# Mutating a minibinder against a bacterial DUF1273 family protein

The target was a DUF1273 family protein from bacteria, or possibly one domain of it.

Target sequence: MKGKTCCVTGHRDLPQKEINHVKAALRREIDCAVADGFTRFMSGFADGVDQYFAEIVLEKKKTNPALELIAVIPYQKRLDNLMEKGRTYEMLEACADVVVMQEKYHPSVYSHRNRYMAEHSDRVIAVYDGREKGGTVRTIRFAHQMKKELREIPVGEIVLPGQSAAGKNKRIDN

Starting binder sequence: SEEEKKAIAAELKIIKEEFEKMSEEERRTVVEEAAKLKEEERKKGGKSFLGRLVFQAWVMLTNMLR

The two are predicted to dock like this:
Amino acid sequence: MKGKTCCVTGHRDLPQKEINHVKAALRREIDCAVADGFTRFMSGFADGVDQYFAEIVLEKKKTNPALELIAVIPYQKRLDNLMEKGRTYEMLEACADVVVMQEKYHPSVYSHRNRYMAEHSDRVIAVYDGREKGGTVRTIRFAHQMKKELREIPVGEIVLPGQSAAGKNKRIDN
Amino acid sequence: SEEEKKAIAAELKIIKEEFEKMSEEERRTVVEEAAKLKEEERKKGGKSFLGRLVFQAWVMLTNMLR
């Protein structure tokens, strides 16, 4: 398989006032990934960050057809629900691949989905507010354990231009 | 619609049953062809009965092969 893979993780419940800044930062990180030779972009299609990321990738694909969006969906009913929504259905149709982790819901399925995304990526973009628990923190931990490049977008502070998650001196202990 | 969803589910069941009878080589070929059809239908607008069927078949078959 040619081309490197980038995925995203982030909170579903970002404050409204942070959304524009997060989208701008996601756009910058996606631009950096494209410049670095990345062509594959994975989203879990959760509300919030995951869907912002997917929208930006598809917009950029309009002028760069080599870009591929990949959806990684925890279970079939979640996919069915996403297909009921016209906007998310259109994004799913535009994907190069739609991975469905399993048929039925189980409490562990989101962790399995997050592990899959980190495992199959070369870079992880993480949008988070410093919470000590949750799916975003677990995905950051998977990325660290697997020695994947991590790019952090902190919520609540404006990261200076040119600064990336790889440039931050924060690490989650193993 | 609910009528459309039932028709799609019935077609997907048939497609799944036929896929399960195929060799591994045949399955890979079918998934490749499903991906081509999915892109063709998406470019036409994607929301017709056939477009929805082909998209769902492509997702199902790709994940069965995975």

Every structure and every change in binding described here was predicted by computation, not measured.

## The loop and the helices that flank it

The first round put G45Y into the starting design, and predicted affinity was far lower. G45, in the loop between binder helices 2 and 3, had only grazed the target's E93. The tyrosine found no lasting contact, and the binder settled in a different position. Glycine allows tight turns and needs little room, so a large ring may have distorted the loop or crowded the interface.

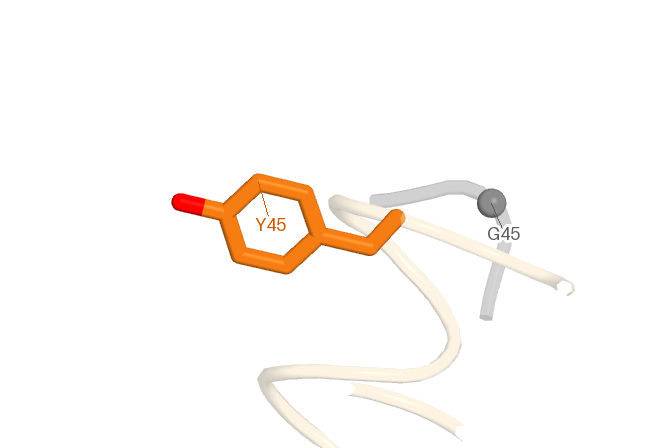
G45Y, with the old binder laid onto the new pose and no target residue near enough to draw; close-ups show the old side chain in gray, the new one in orange and any target residues in blue. These views use one predicted model apiece and draw its polar contacts as dashes; the text counts only contacts that most of the models share.

K47H, in the same loop, also ranked far worse than the start. The lysine had formed a salt bridge with the target's E90, whereas the histidine variant could not be placed on the target with confidence. Histidine is shorter and mostly uncharged at neutral pH, so it probably could not sustain that pairing.

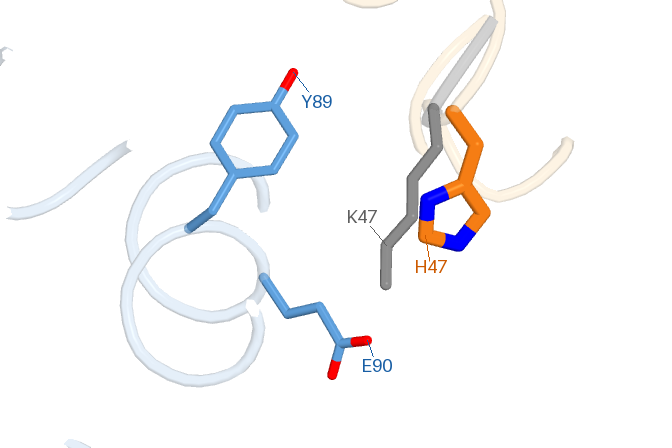
K47H, laid onto the earlier design's pose, with target residues Y89 and E90.

Round 3 combined R42Y/W58I/V59I, and computed binding went down. R42 on binder helix 2 had rested against the target's E93 and A94. On helix 3, W58 had covered target residues A96, D97 and V98, and V59 had also met V98. The binder changed pose, leaving none of the new residues in stable contact. Losing the broad tryptophan ring is a plausible cause, but this round could not separate the three mutations.

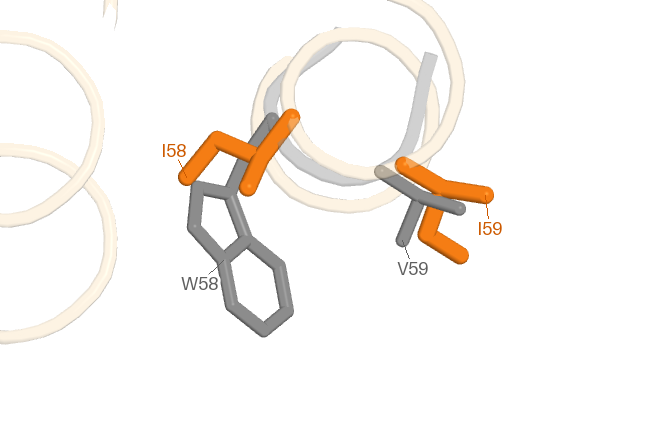
W58I and V59I, with the old binder laid onto the new pose and no target residue in drawing range.

With K5D/V59I/N63R, predicted affinity was about the same as at the start. On binder helix 1, D5 gave up the lysine's salt bridge to the target's E84. On helix 3, I59 kept target V98 and also reached L79. N63 had hydrogen-bonded to the backbone of target V98 and V100 while lying against V99 and V100. R63 stayed against V100 and instead made a hydrogen bond to target Q76 and a salt bridge to E103.

Elsewhere, binder residues R52, F55 and R66 lost their packing against target Y89, V98 and V99, respectively. Gains and losses may have cancelled, and the starting design was retained.

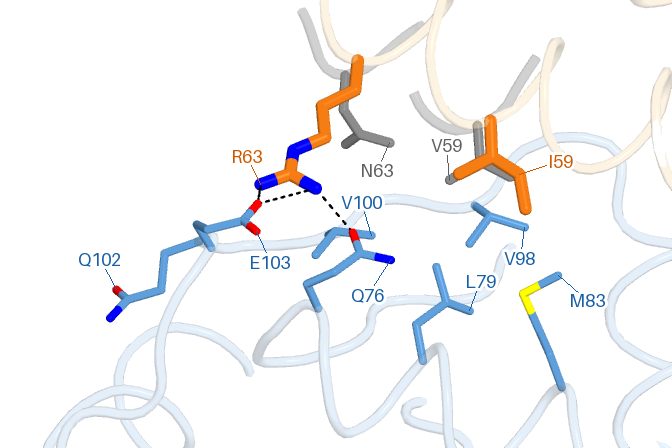
N63R and V59I, with target residues including Q76, L79, V98, V100 and E103.

## Helix 2 and the C-terminus

The helix 2 mutant E39K was predicted to bind far worse. The glutamate had only brushed the target's E93 and C95, yet with lysine no reliable binding position emerged. These contacts do not explain the loss, since a positive charge near target E93 might have looked attractive. One possibility is that the reversal upset the balance of charges within the binder, where K38 and R42 lie close by.

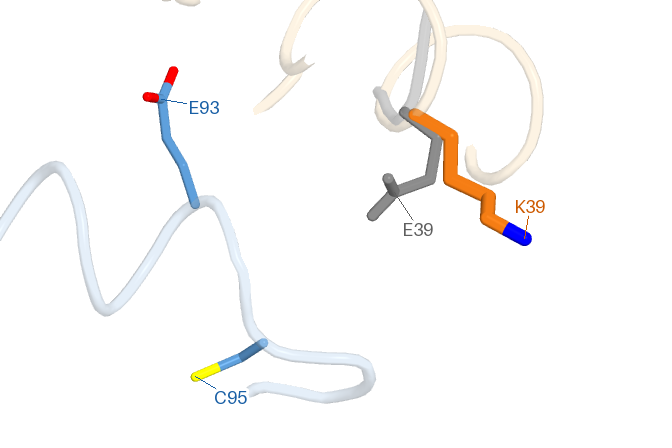
E39K, laid onto the earlier design's pose, with target residues E93 and C95.

Round 6 made R66N at the binder's C-terminus, and computed binding went down sharply. R66 had paired with the target's D97 through a salt bridge and leaned on V99. Asparagine held neither contact, and the pose changed. A short, neutral amide presumably lacked both the reach and the charge to secure this end of the binder.

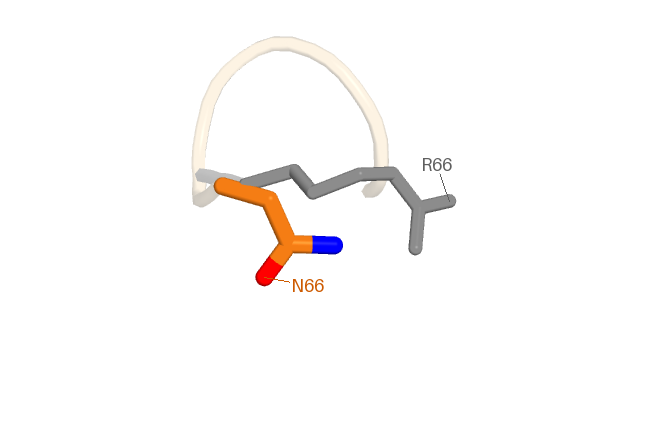
R66N, with the old binder laid onto the new pose and no target residue close enough to show.

Next came E41Q on helix 2, which ranked better than the start and became the best design so far. Neither side chain made a persistent contact with the target, so the contacts offer no explanation. Removing a negative charge may have helped at a distance, because the target presents acidic residues such as E90 and E93 to this part of the binder.

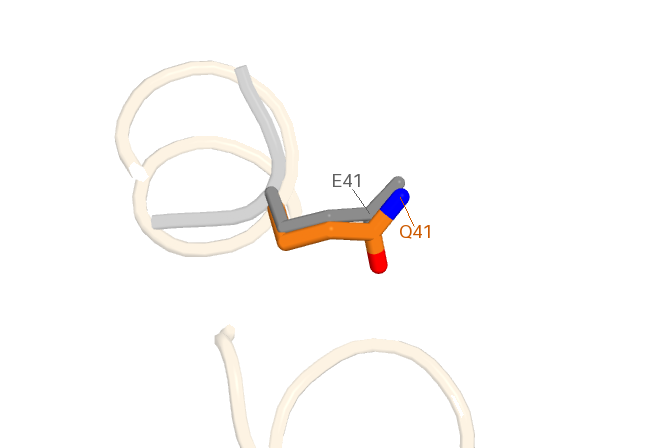
E41Q, with no target residue near enough to draw.

On that E41Q background, R66V was far inferior by the score. Once again the salt bridge to target D97 and the packing against V99 disappeared, and the binder sat differently. Both a polar and a hydrophobic replacement had now been costly, which suggests that this position depended on arginine's length, its positive charge or both.

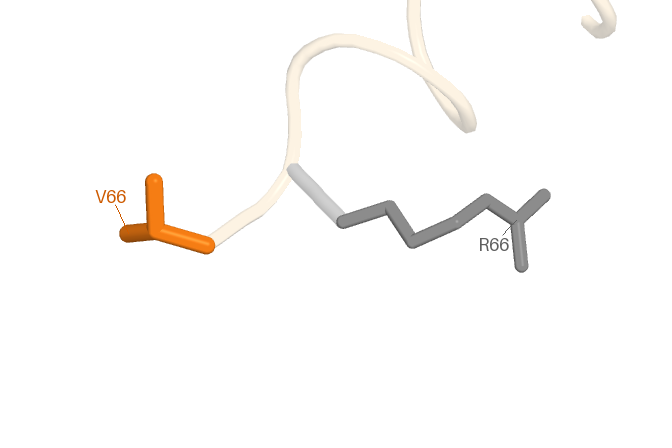
R66V, with the old binder laid onto the new pose and no target residue within drawing distance.

Round 9 introduced E39Y, and predicted affinity was higher. The glutamate's faint contact with target E93 and C95 gave way to a tyrosine with no consistent partner on the target, so no new contact accounts for the gain. The result does suggest that the trouble with E39K came from adding lysine more than from removing glutamate. The best design so far now carried E39Y/E41Q.

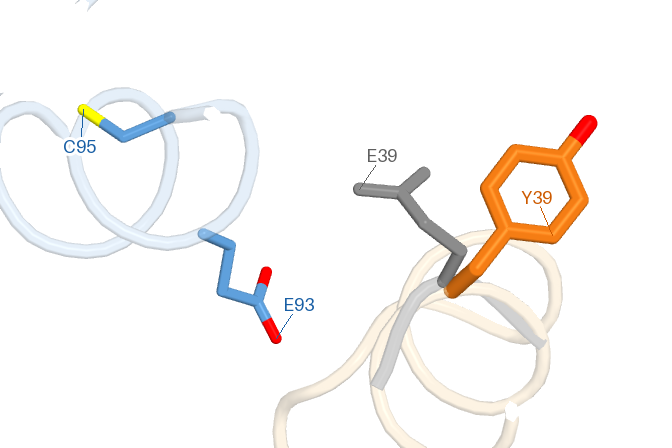
E39Y, with target residues E93 and C95.

## Along helices 2 and 3

Q56L, on helix 3, left computed binding essentially level with the best design so far. Glutamine and leucine both lay against the target's M83. Leucine is a natural neighbour for a hydrophobic methionine, but it reached no additional partner, and the mutation was not kept in this round.

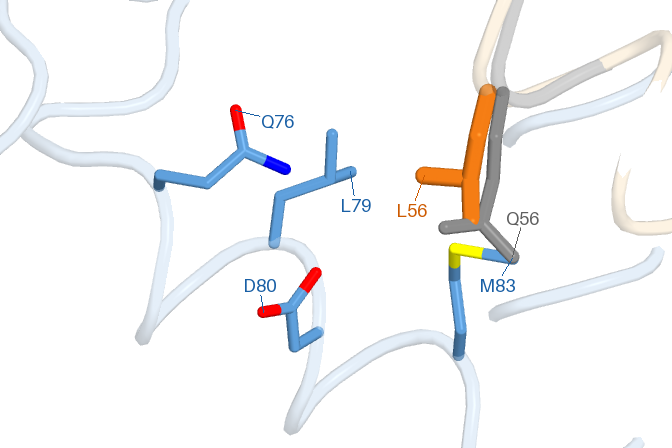
Q56L, with target residues Q76, L79, D80 and M83.

The R27K variant ranked about the same and was also set aside. Position 27 lies early in binder helix 2, and neither residue engaged the target in a sustained way. Exchanging one long, positive side chain for another away from the interface probably changed little that the target could sense.

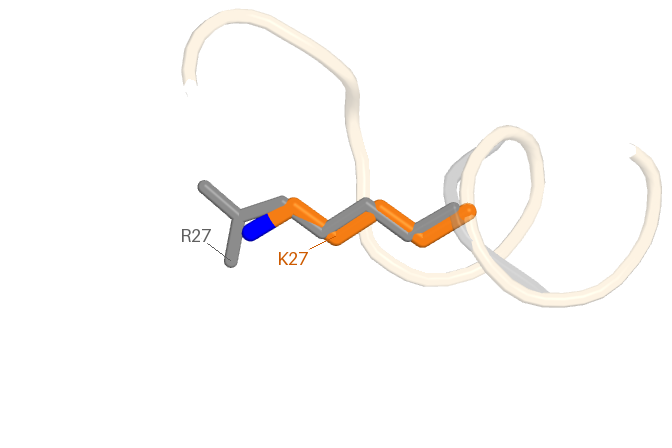
R27K, with no target residue close enough to show.

Round 12 tested R42L, and predicted affinity hardly moved. The arginine on helix 2 had lain against target E93 and A94, while leucine kept only E93. Although it sat beside a glutamate, R42 had been making a packing contact rather than a salt bridge, which may be why an uncharged side chain could stand in. The design retained arginine.

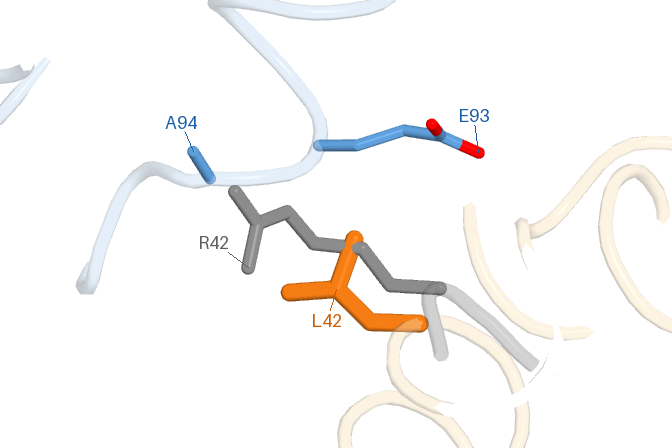
R42L, with target residues E93 and A94.

With W58H on helix 3, the binder was predicted to bind far worse. Tryptophan had spread across target A96, D97 and V98, where a loop runs into a strand. The smaller, more polar histidine maintained no contact there, and the binder's K38 also lost its hydrogen bond to the backbone of target E93. The large ring therefore seems both to cover this patch and to steady neighbouring contacts. This also makes W58I a stronger suspect for the loss in round 3.

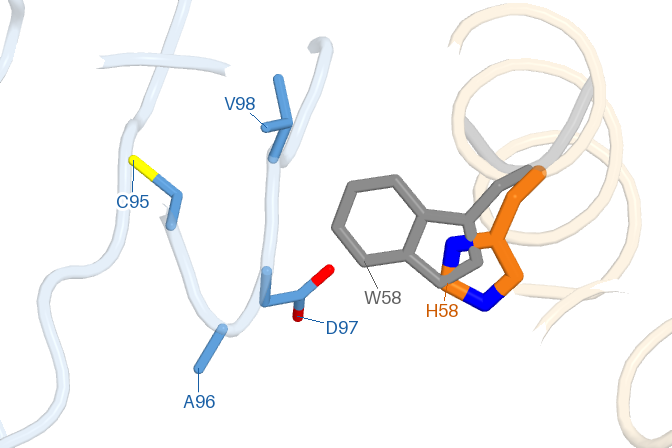
W58H, with target residues C95, A96, D97 and V98.

E25G, near the beginning of binder helix 2, was roughly equivalent by the score and was not carried forward. The position had no regular contact with the target before or after. Glycine often destabilizes a helix, but it tends to cost less near an end, which may explain the tolerance.

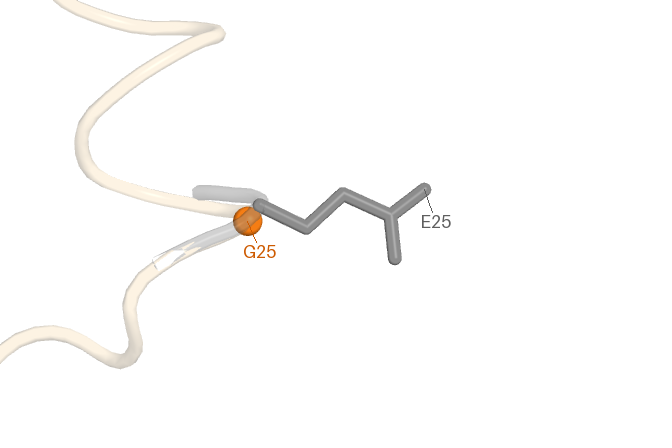
E25G, with no target residue in drawing range.

Round 15 brought together R42M/R52E/F55Q, and the variant ranked worse. Binder R42 had met target E93 and A94, and on helix 3, R52 had lain against target Y89. F55 had nestled among target M83, Y89, L92, E93 and V98. In the altered pose, none of the replacements held on to the target.

Glutamine is a poor chemical match for that largely hydrophobic pocket, and R52E put a negative charge near an acidic surface. Either could have mattered, and although leucine had been tolerated at position 42, a contribution from methionine cannot be excluded.

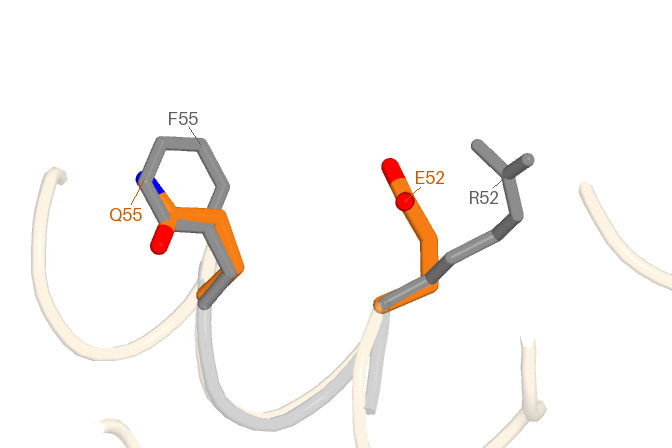
F55Q and R52E, with the old binder laid onto the new pose and no target residue near enough to draw.

After A35D on helix 2, predicted affinity was far lower. The alanine had no stable contact with the target, yet the aspartate variant had no well-defined place on it, so lost contacts at this position cannot be the explanation. Alanine favors helices and fits tight spaces, whereas aspartate is a poor helix former and costly to bury. The mutation may have disturbed the binder's fold or added repulsion from the acidic target surface.

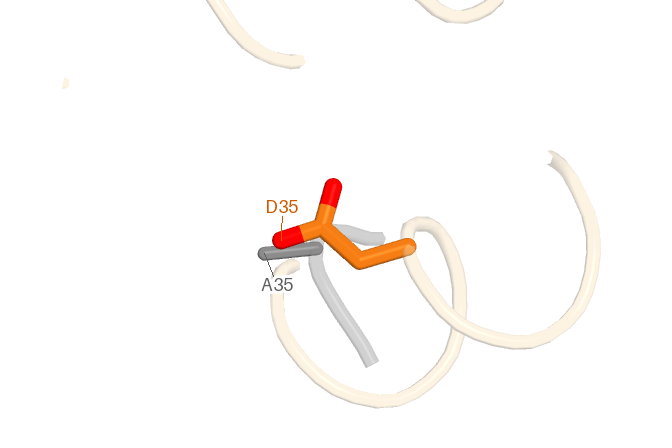
A35D, with no target residue close enough to show.

V59Y, on helix 3, was inferior by the score. Valine had sat against the target's V98. Tyrosine exchanged that contact for a hydrogen bond to target Q76 and packing against L79, M83 and V100. Reaching more of the target thus did not guarantee better predicted binding. The ring may have been too bulky for the helix to seat well, while the more modest isoleucine had been accommodated, alongside other mutations, in round 4.

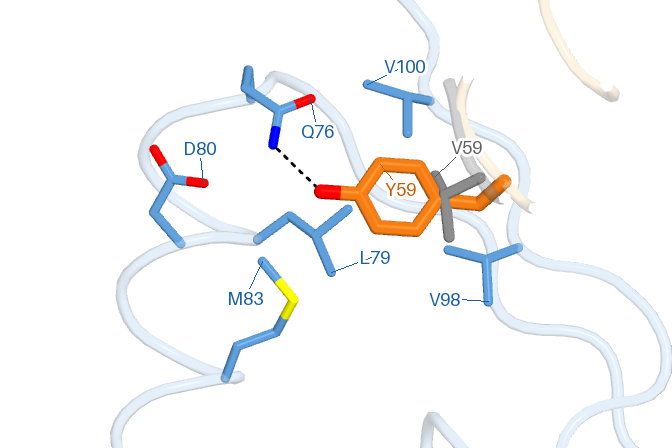
V59Y, with target residues Q76, L79, D80, M83, V98 and V100.

Round 18 applied R27K/Y39E/Q56L to the E39Y/E41Q design; computed binding went up, and all three mutations were kept. Binder K27 remained clear of the target, the restored E39 lightly touched target E93 and C95, and L56 lay against target M83 as glutamine had.

These contacts do not explain the gain, and no one mutation can take the credit. R27K and Q56L had each been neutral alone, and Y39E undid an earlier improvement. The predicted effect of a mutation appears to have depended on the sequence around it.

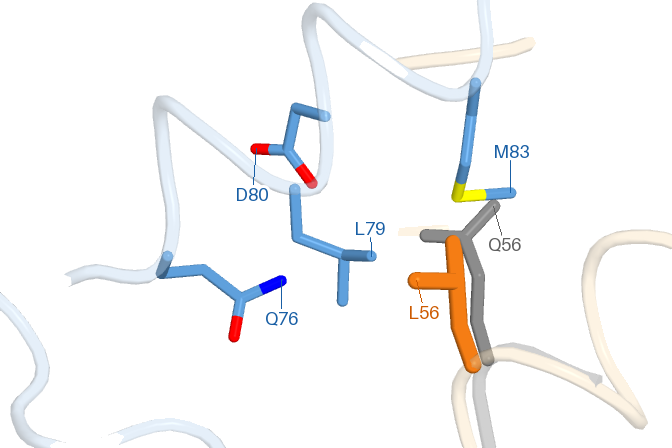
Q56L within R27K/Y39E/Q56L, with target residues Q76, L79, D80 and M83.

## The whole interface

The best design overall came from round 18 and differed from the start by R27K/E41Q/Q56L. It ranked far better than the starting design, and its interface was predicted with confidence. It preserved the original contacts and also showed a hydrogen bond from the backbone of binder G46 to the target's Y89.

Final binder sequence: SEEEKKAIAAELKIIKEEFEKMSEEEKRTVVEEAAKLKEEQRKKGGKSFLGRLVFLAWVMLTNMLR

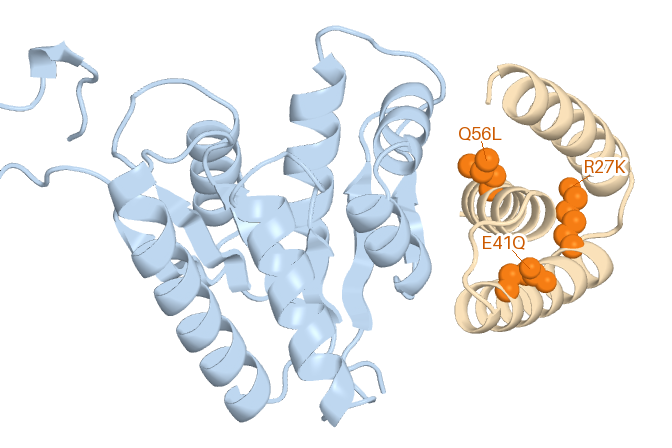
The whole final complex, with the target in pale blue, the binder in pale orange and the side chains that differ from the start as orange spheres.

Against this target, the predictions favor a hydrophobic centre on binder helix 3. That means a large aromatic residue at position 58 over target A96, D97 and V98, and a compact hydrophobic one at 59 against V98. Phenylalanine at 55 fills the neighbouring pocket, and asparagine at 63 hydrogen-bonds to the target strand's backbone, although neither was mutated alone. Either leucine or glutamine at 56 suits target M83.

Around that centre, the predictions favor long, positive side chains facing the target's acids, most clearly binder K47 for target E90 and binder R66 for target D97. Binder K5 pairs with target E84, and binder K38 bonds to the backbone of target E93 and C95, though their individual importance was not isolated. Binder position 42 accepts arginine or leucine.

The changes to avoid in the binder, by these predictions, are a bulky ring at 45 or 59, a small polar ring at 58, shorter neutral residues at 47 or 66, aspartate at 35 and lysine at 39. Positions with little or no target contact deserve attention too: the predictions favor keeping alanine at 35 and choosing neutral glutamine over glutamate at 41.